Student: The target is an HTH hxlR-type domain-containing protein from Bacillales.

Target sequence: MNRNANEQKPTNESPCQTYRLAIEFIGKRWTGIIIYQLLEGPKRYHELLHTIDGISDRLLSERLKDLELEGLLRKRVIEEAPKKVEYELTPPGYEFIEVIKAIMNWAEKKEEYLKGGK

Starting minibinder sequence: MSPAARFFERRGRELLEEYDPDDLLGELFLAMMDEYAENGAPGLTEEQFMDAVDRVAKEFLAEVAAQ

Folding the sequences together gives this model.
């Protein structure tokens, strides 16, 4: 049967690539918070900048572009000359709400256990 | 004028005409990052250029808001 499986079998696992990419995406600073703010509806750049405590203009701009490239939000021109734009979640972006809720629920429960000890 | 300031004067003024001030900064940062990736900045590391760009952009927008 199997005698030296660890030595024969390469350790090149094939973990779920989808799961790995999703976890790395969630773990990028500011990404989840930006999506959370946009659950309220479309927002202008300066609204996001001033509502999200501690984010820099550089990081906000980079994160918004990354989210757009991933198809989770889009820019929408709401006026011309000069252009006014809003950022809003796409349908795939809104689907992320269940992940955000799960994270928030888990964080709440964790804190309750640590405080209560029971 | 520094390379960051020279680029900002050229490109930032174009974007000011195109975009409302409330939306301008995001577009400016993306344009400045693209400029460095394409052309670099003599005498500056990437980090130094990005810091200079950030400072110039904020000074410019403060001047615009004061008008």

All structures and binding outcomes here are predicted rather than measured.

The first variant is D20N. The binder's Asp20, in a loop, forms a salt bridge with the target's Arg44, rests against its Pro82 and Lys84, and shares a backbone hydrogen bond with its Lys83. Is the substitution predicted to be good or bad for binding?

Tutor: Bad. The variant has no reliable placement on the target, so its contacts can't be read. Asparagine keeps the shape of aspartate but drops the charge, which suggests that the attraction to the target's Arg44 matters. The starting design remains our reference for comparison.

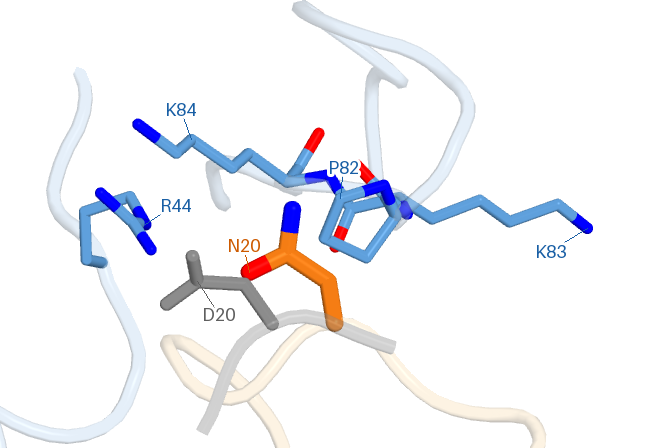
D20N is laid onto the reference pose near the target's Arg44 and Lys83, with the old side chain gray, the new one orange and target residues blue. Here and below, any dashes link polar atoms that lie close in one sampled model; the text follows the consensus of the predictions, so the two can differ.

Student: Next door, the binder's Tyr19 lies against the target's Lys83. What is the expected affinity change for Y19D?

Tutor: A decrease, again without a trustworthy pose. An acid near a lysine may look attractive, but much of a lysine side chain is hydrocarbon. The tyrosine ring probably covers that surface in a way that a short, charged aspartate cannot. The reference keeps Tyr19.

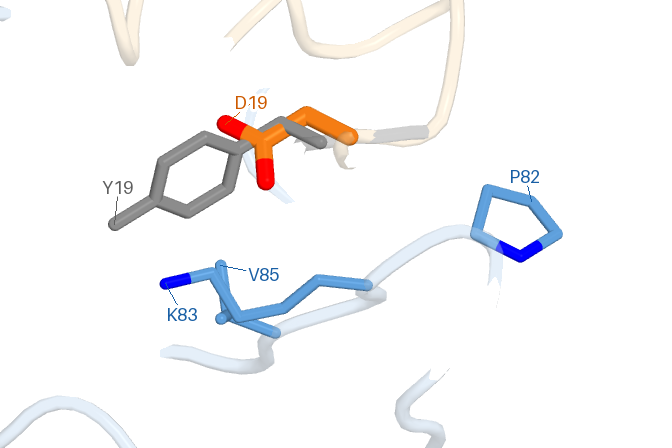
Y19D is shown with the target's Pro82, Lys83 and Val85.

Student: L25T and G26N come together in helix 2. The binder's Leu25 touches the target's Tyr45 and Asp57, while its Gly26 only grazes the target's Tyr45 and Ser61. Is the target predicted to be bound less tightly afterward?

Tutor: No, far more tightly. The new Asn26 sits against the target's Tyr45 and hydrogen-bonds to its Ser61 and Tyr87. The binder's Thr25 keeps only the contact with target Asp57, and its Asp23 loses touch with target Lys84. The likely gain is an amide reaching two hydroxyl groups where glycine has no side chain to offer, though neither substitution is tested alone. This variant becomes the reference.

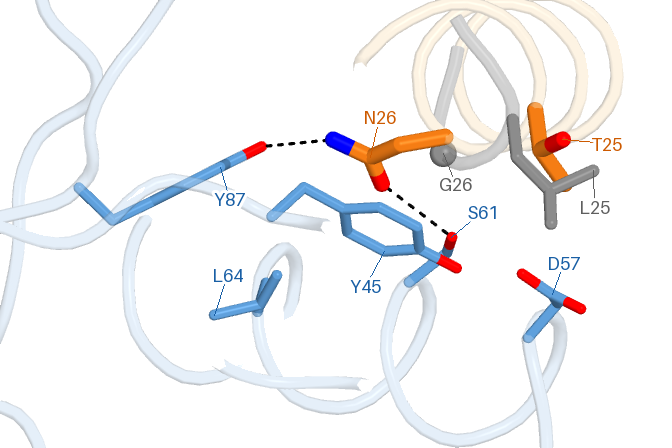
L25T and G26N are shown among the target's Tyr45, Asp57, Ser61 and Tyr87.

Student: Now take Y19W with D54Q. The binder's Tyr19 leans on the target's Lys83, and its Asp54, in helix 3, just brushes the target's Arg58. Briefly, how does the pair change modelled binding?

Tutor: It erodes binding. The binder's Trp19 touches the target's Lys83 and Val85, while its Gln54 makes no lasting contact. Binder Asp22 gains a salt bridge with target Arg44, but the binder's Glu18, Asp23 and Met33 lose their packing against the target's Lys83, Val85 and Ser61, respectively. The larger ring may unsettle the loop, or the missing acid may matter near an arginine. Neither substitution is kept.

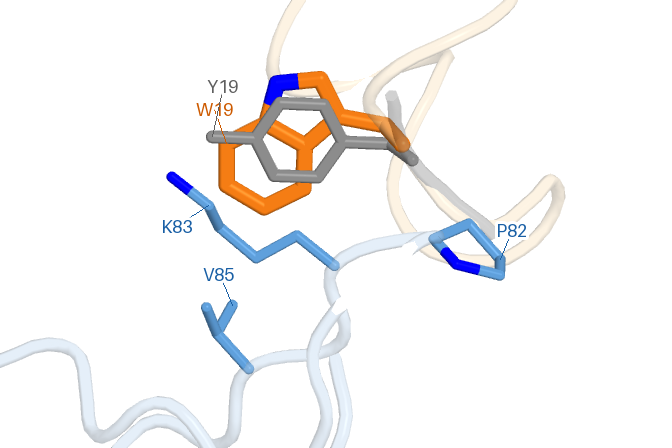
Y19W is shown beside the target's Pro82, Lys83 and Val85.

Student: The binder's Asp34, in helix 2, forms a salt bridge with the target's Lys65. Is predicted binding better after D34P, or not?

Tutor: Not. It's far worse, and no convincing complex emerges. Proline removes the charge and also lacks the backbone NH that a helix uses for hydrogen bonding. It may therefore cost both the salt bridge and the local helical shape. The reference stands.

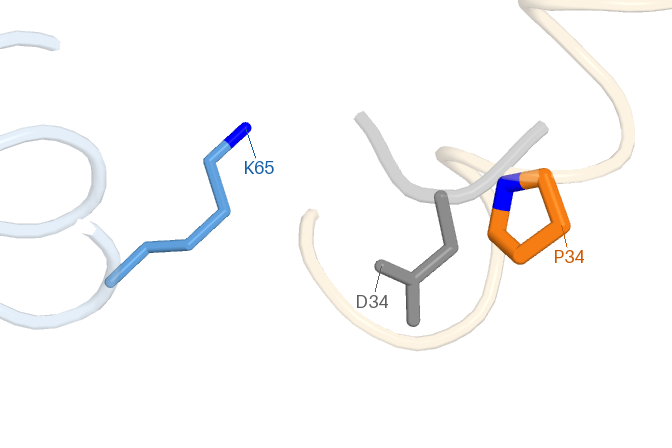
D34P is shown with the target's Lys65.

Student: In the same helix, the binder's Asn26 touches the target's Tyr45 and hydrogen-bonds to its Ser61 and Tyr87. Binder Phe29 lies across the target's Asp57, Arg58 and Ser61. Good or bad for predicted binding: N26V with F29R?

Tutor: Bad. The new Val26 still touches target Tyr45 but cannot make those hydrogen bonds, and the new Arg29 puts a positive charge near target Arg58. The binder's Glu27 gains a hydrogen bond to target Tyr87. However, its Asp20 and Asp51 lose salt bridges with target Arg44 and Arg58, respectively, and its Thr25 leaves target Asp57. Lost hydrogen bonds and charge repulsion are both plausible causes, and the pair is set aside.

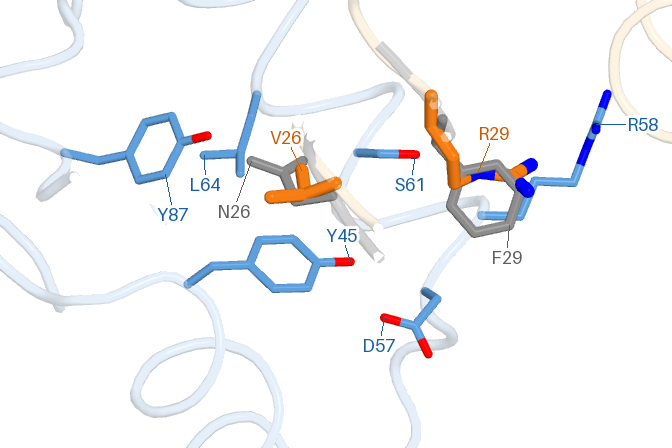
N26V and F29R are shown with the target's Tyr45, Arg58, Ser61 and Tyr87.

Student: Early in helix 2, the binder's Asp23 pairs with the target's Arg44, touches its Val85 and hydrogen-bonds to that valine's backbone. What affinity change is expected for D23E?

Tutor: A large decrease, with no dependable pose. The charge is the same, so the extra methylene is the likely problem. Meeting both an arginine and a backbone group probably takes a carboxylate at just the reach of aspartate. The binder keeps Asp23.

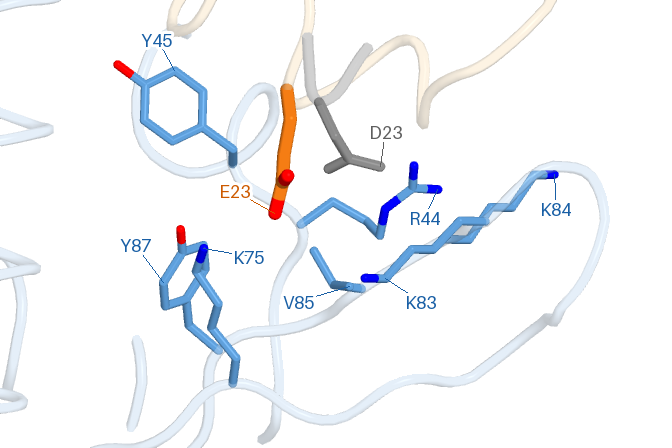
D23E is shown among target residues including Arg44, Lys84 and Val85.

Student: The binder's Phe8, in helix 1, has no persistent contact with the target. Should we expect the target to be held less tightly after F8I?

Tutor: No, more tightly. The isoleucine has no persistent contact either, so the interface doesn't explain the gain. It might suit the packing among the binder's own helices, but that is conjecture. F8I joins L25T and G26N in the reference.

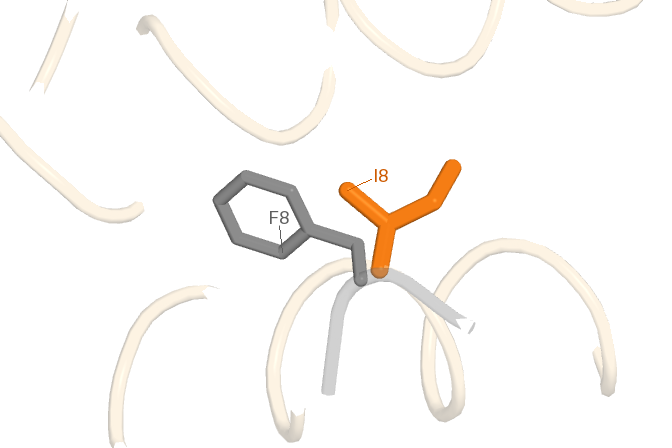
F8I is shown with no target residue close enough to be drawn.

Student: Another variant combines E18Q and N26T. The binder's Glu18, in helix 1, meets the target's Lys83 through packing, a salt bridge and a backbone hydrogen bond. Binder Asn26 engages the target's Tyr45, Ser61 and Tyr87. What happens to computed binding?

Tutor: It erodes sharply. The new Gln18 retains only the backbone bond, and the new Thr26 merely touches target Ser61. The binder's Asp23 and Thr25 pick up contacts with target Lys84 and Tyr45, respectively, but its Phe29 and Met33 come away from target Ser61, and Met33 from target Lys65 too. Both substitutions remove polar interactions, so either could drive the loss. Neither carries forward.

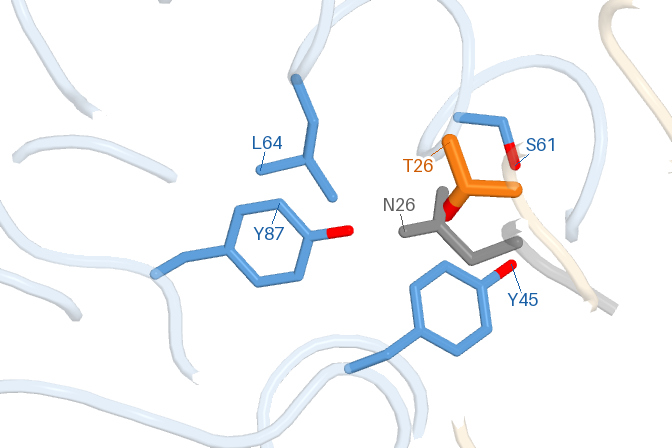
N26T is shown with the target's Tyr45, Ser61, Leu64 and Tyr87.

Student: In the current reference, the binder's loop residue Tyr19 rests on the target's Lys83 and Val85. Does Y19E make predicted binding better, or not?

Tutor: It makes it much worse, and the binder cannot be placed with any certainty. Glutamate reaches farther than aspartate, yet both acids fare poorly. This patch seems to favor a ring against its nonpolar atoms over another negative charge, and the tyrosine stays.

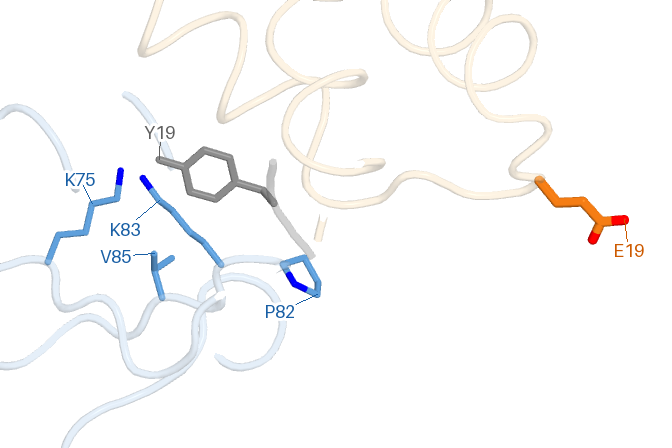
Y19E is laid onto the reference pose near the target's Lys75, Lys83 and Val85.

Student: In helix 2, the binder's Met33 touches the target's Ser61, Glu62 and Lys65, and binder Asp34 pairs with that same lysine. Are M33V and D34G together good or bad for modelled binding?

Tutor: Very bad, leaving no credible bound arrangement. Valine lacks methionine's reach, glycine cannot form the salt bridge, and both favor helices less than the residues they replace. Any of these effects could contribute. The reference is unchanged.

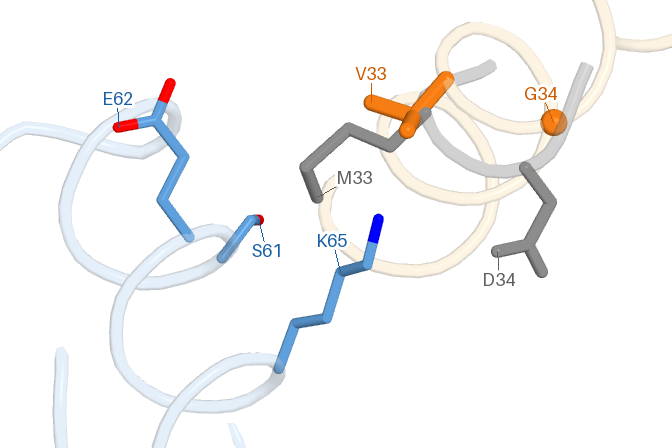
M33V and D34G are shown with the target's Ser61, Glu62 and Lys65.

Student: The binder's Glu47, in helix 3, makes only glancing contact with the target's Arg58. What is the expected affinity change for E47A?

Tutor: None to speak of. Alanine also just skims that arginine, suggesting that the glutamate contributes little in this design. With no clear gain, the reference retains Glu47.

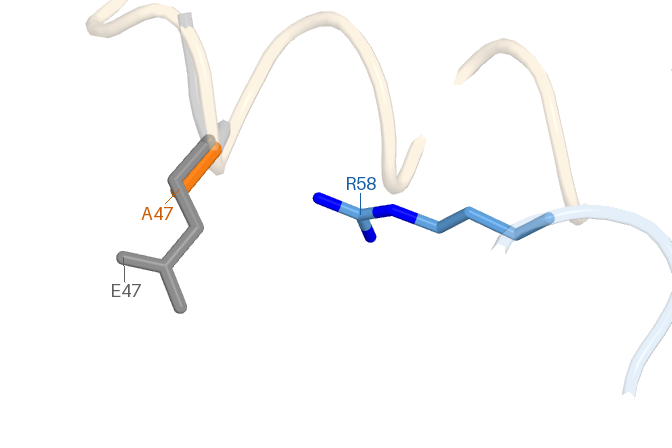
E47A is shown near the target's Arg58.

Student: Back to the binder's Asp23, with its salt bridge to target Arg44 and its packing and hydrogen bond to target Val85. Is the target predicted to be bound less tightly after D23I?

Tutor: Yes, far less tightly, and the pose is too uncertain to interpret. Isoleucine could in principle pack against valine, but its side chain offers neither a charge nor a hydrogen bond. Taken with D23E, this suggests that the position needs both the chemistry and the length of aspartate, which stays.

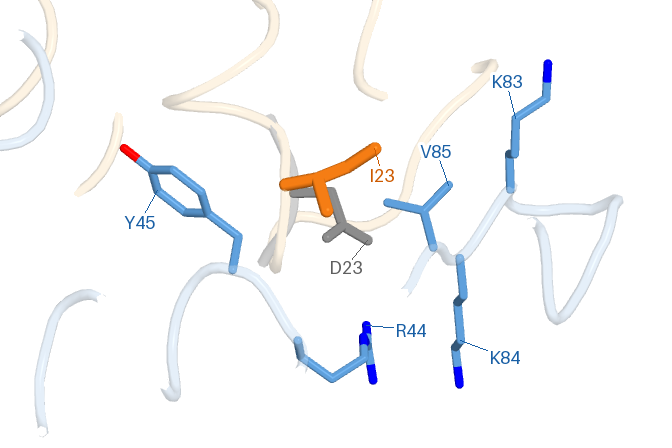
D23I is shown with target residues including Arg44, Tyr45 and Val85.

Student: The binder's Met50, in helix 3, hardly reaches the target's Arg58 in the reference. Explain briefly how M50F changes predicted binding.

Tutor: It boosts binding. The new Phe50 settles against target Arg58, plausibly because an aromatic face suits arginine's flat, positively charged end. That arginine also trades a salt bridge with binder Asp51 for one with binder Glu46. The binder's Asp54 comes near the like-charged target Asp57, apparently at a tolerable cost. M50F enters the reference.

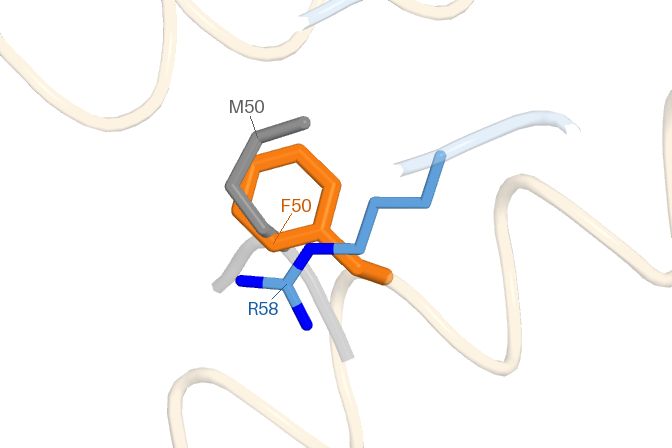
M50F is shown beside the target's Arg58.

Student: The binder's Glu27, in helix 2, forms a salt bridge with the target's Lys75. Is binding expected to be better after E27S, or not?

Tutor: Not. It's worse. Serine makes no consistent contact with the target, and binder Met33 loses its contact with target Lys65. A short, neutral side chain probably cannot replace an acid long enough to reach the lysine. The reference keeps Glu27.

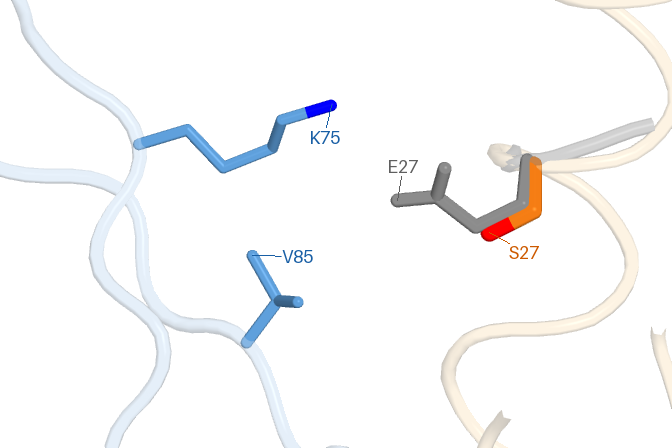
E27S is shown with the target's Lys75 and Val85.

Student: The binder's Ala41, in a loop, and Ala52, in helix 3, have no sustained contact with the target. Good or bad for computed binding: A41Y with A52V?

Tutor: Bad. Neither new side chain engages the target steadily, so the contacts offer no explanation. The added bulk might disturb the binder's own fold. Both alanines stay.

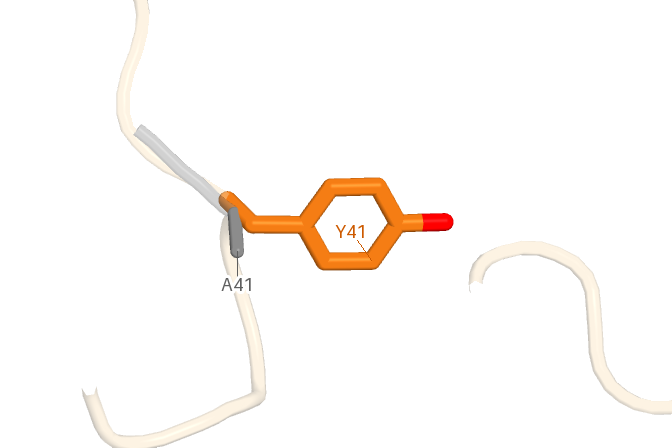
A41Y is shown with no target residue near enough to appear.

Student: Which design comes out best overall?

Tutor: The one carrying F8I, L25T, G26N and M50F. It is predicted to bind far better than the starting design, and its interface is modelled with confidence.

Its sequence is: MSPAARFIERRGRELLEEYDPDDLTNELFLAMMDEYAENGAPGLTEEQFFDAVDRVAKEFLAEVAAQ

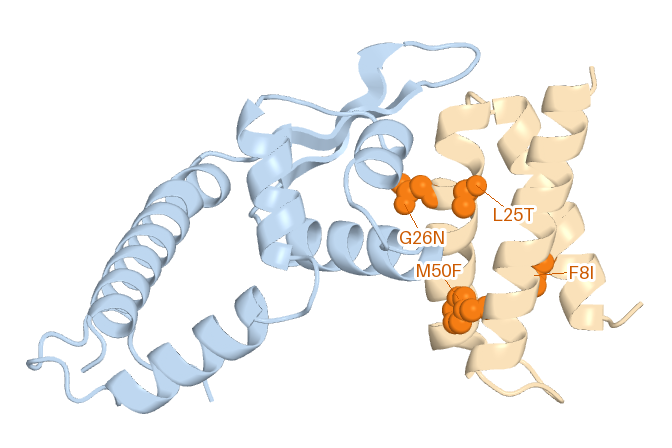
The whole final complex is shown with the target pale blue, the binder pale orange and the side chains from F8I, L25T, G26N and M50F as orange spheres.

Student: So what does this target want from a binder?

Tutor: The predictions favor well-placed acids facing its basic residues. The binder's Asp20 and Asp23 pair with target Arg44, and its Glu27 pairs with target Lys75. Binder Glu18 and Asp34 meet target Lys83 and Lys65, respectively, though no variant cleanly isolates those charges. At binder position 26, the favored residue is an asparagine that hydrogen-bonds to the target's Ser61 and Tyr87, accompanied by threonine at binder position 25.

They also favor broad packing surfaces: binder Tyr19 against target Lys83 and Val85, binder Phe29 and Phe50 against target Arg58, and binder Met33 across target Ser61, Glu62 and Lys65. The evidence for Phe29 and Met33 comes from paired substitutions. Away from the interface, isoleucine is preferred to phenylalanine at binder position 8.

On the binder, the predictions argue against an acid at 19, losing the charge at 20 or 27, and a longer or nonpolar side chain at 23. They also disfavor proline at 34 and, less certainly, glycine there or a positive charge at 29 beside the target's Arg58.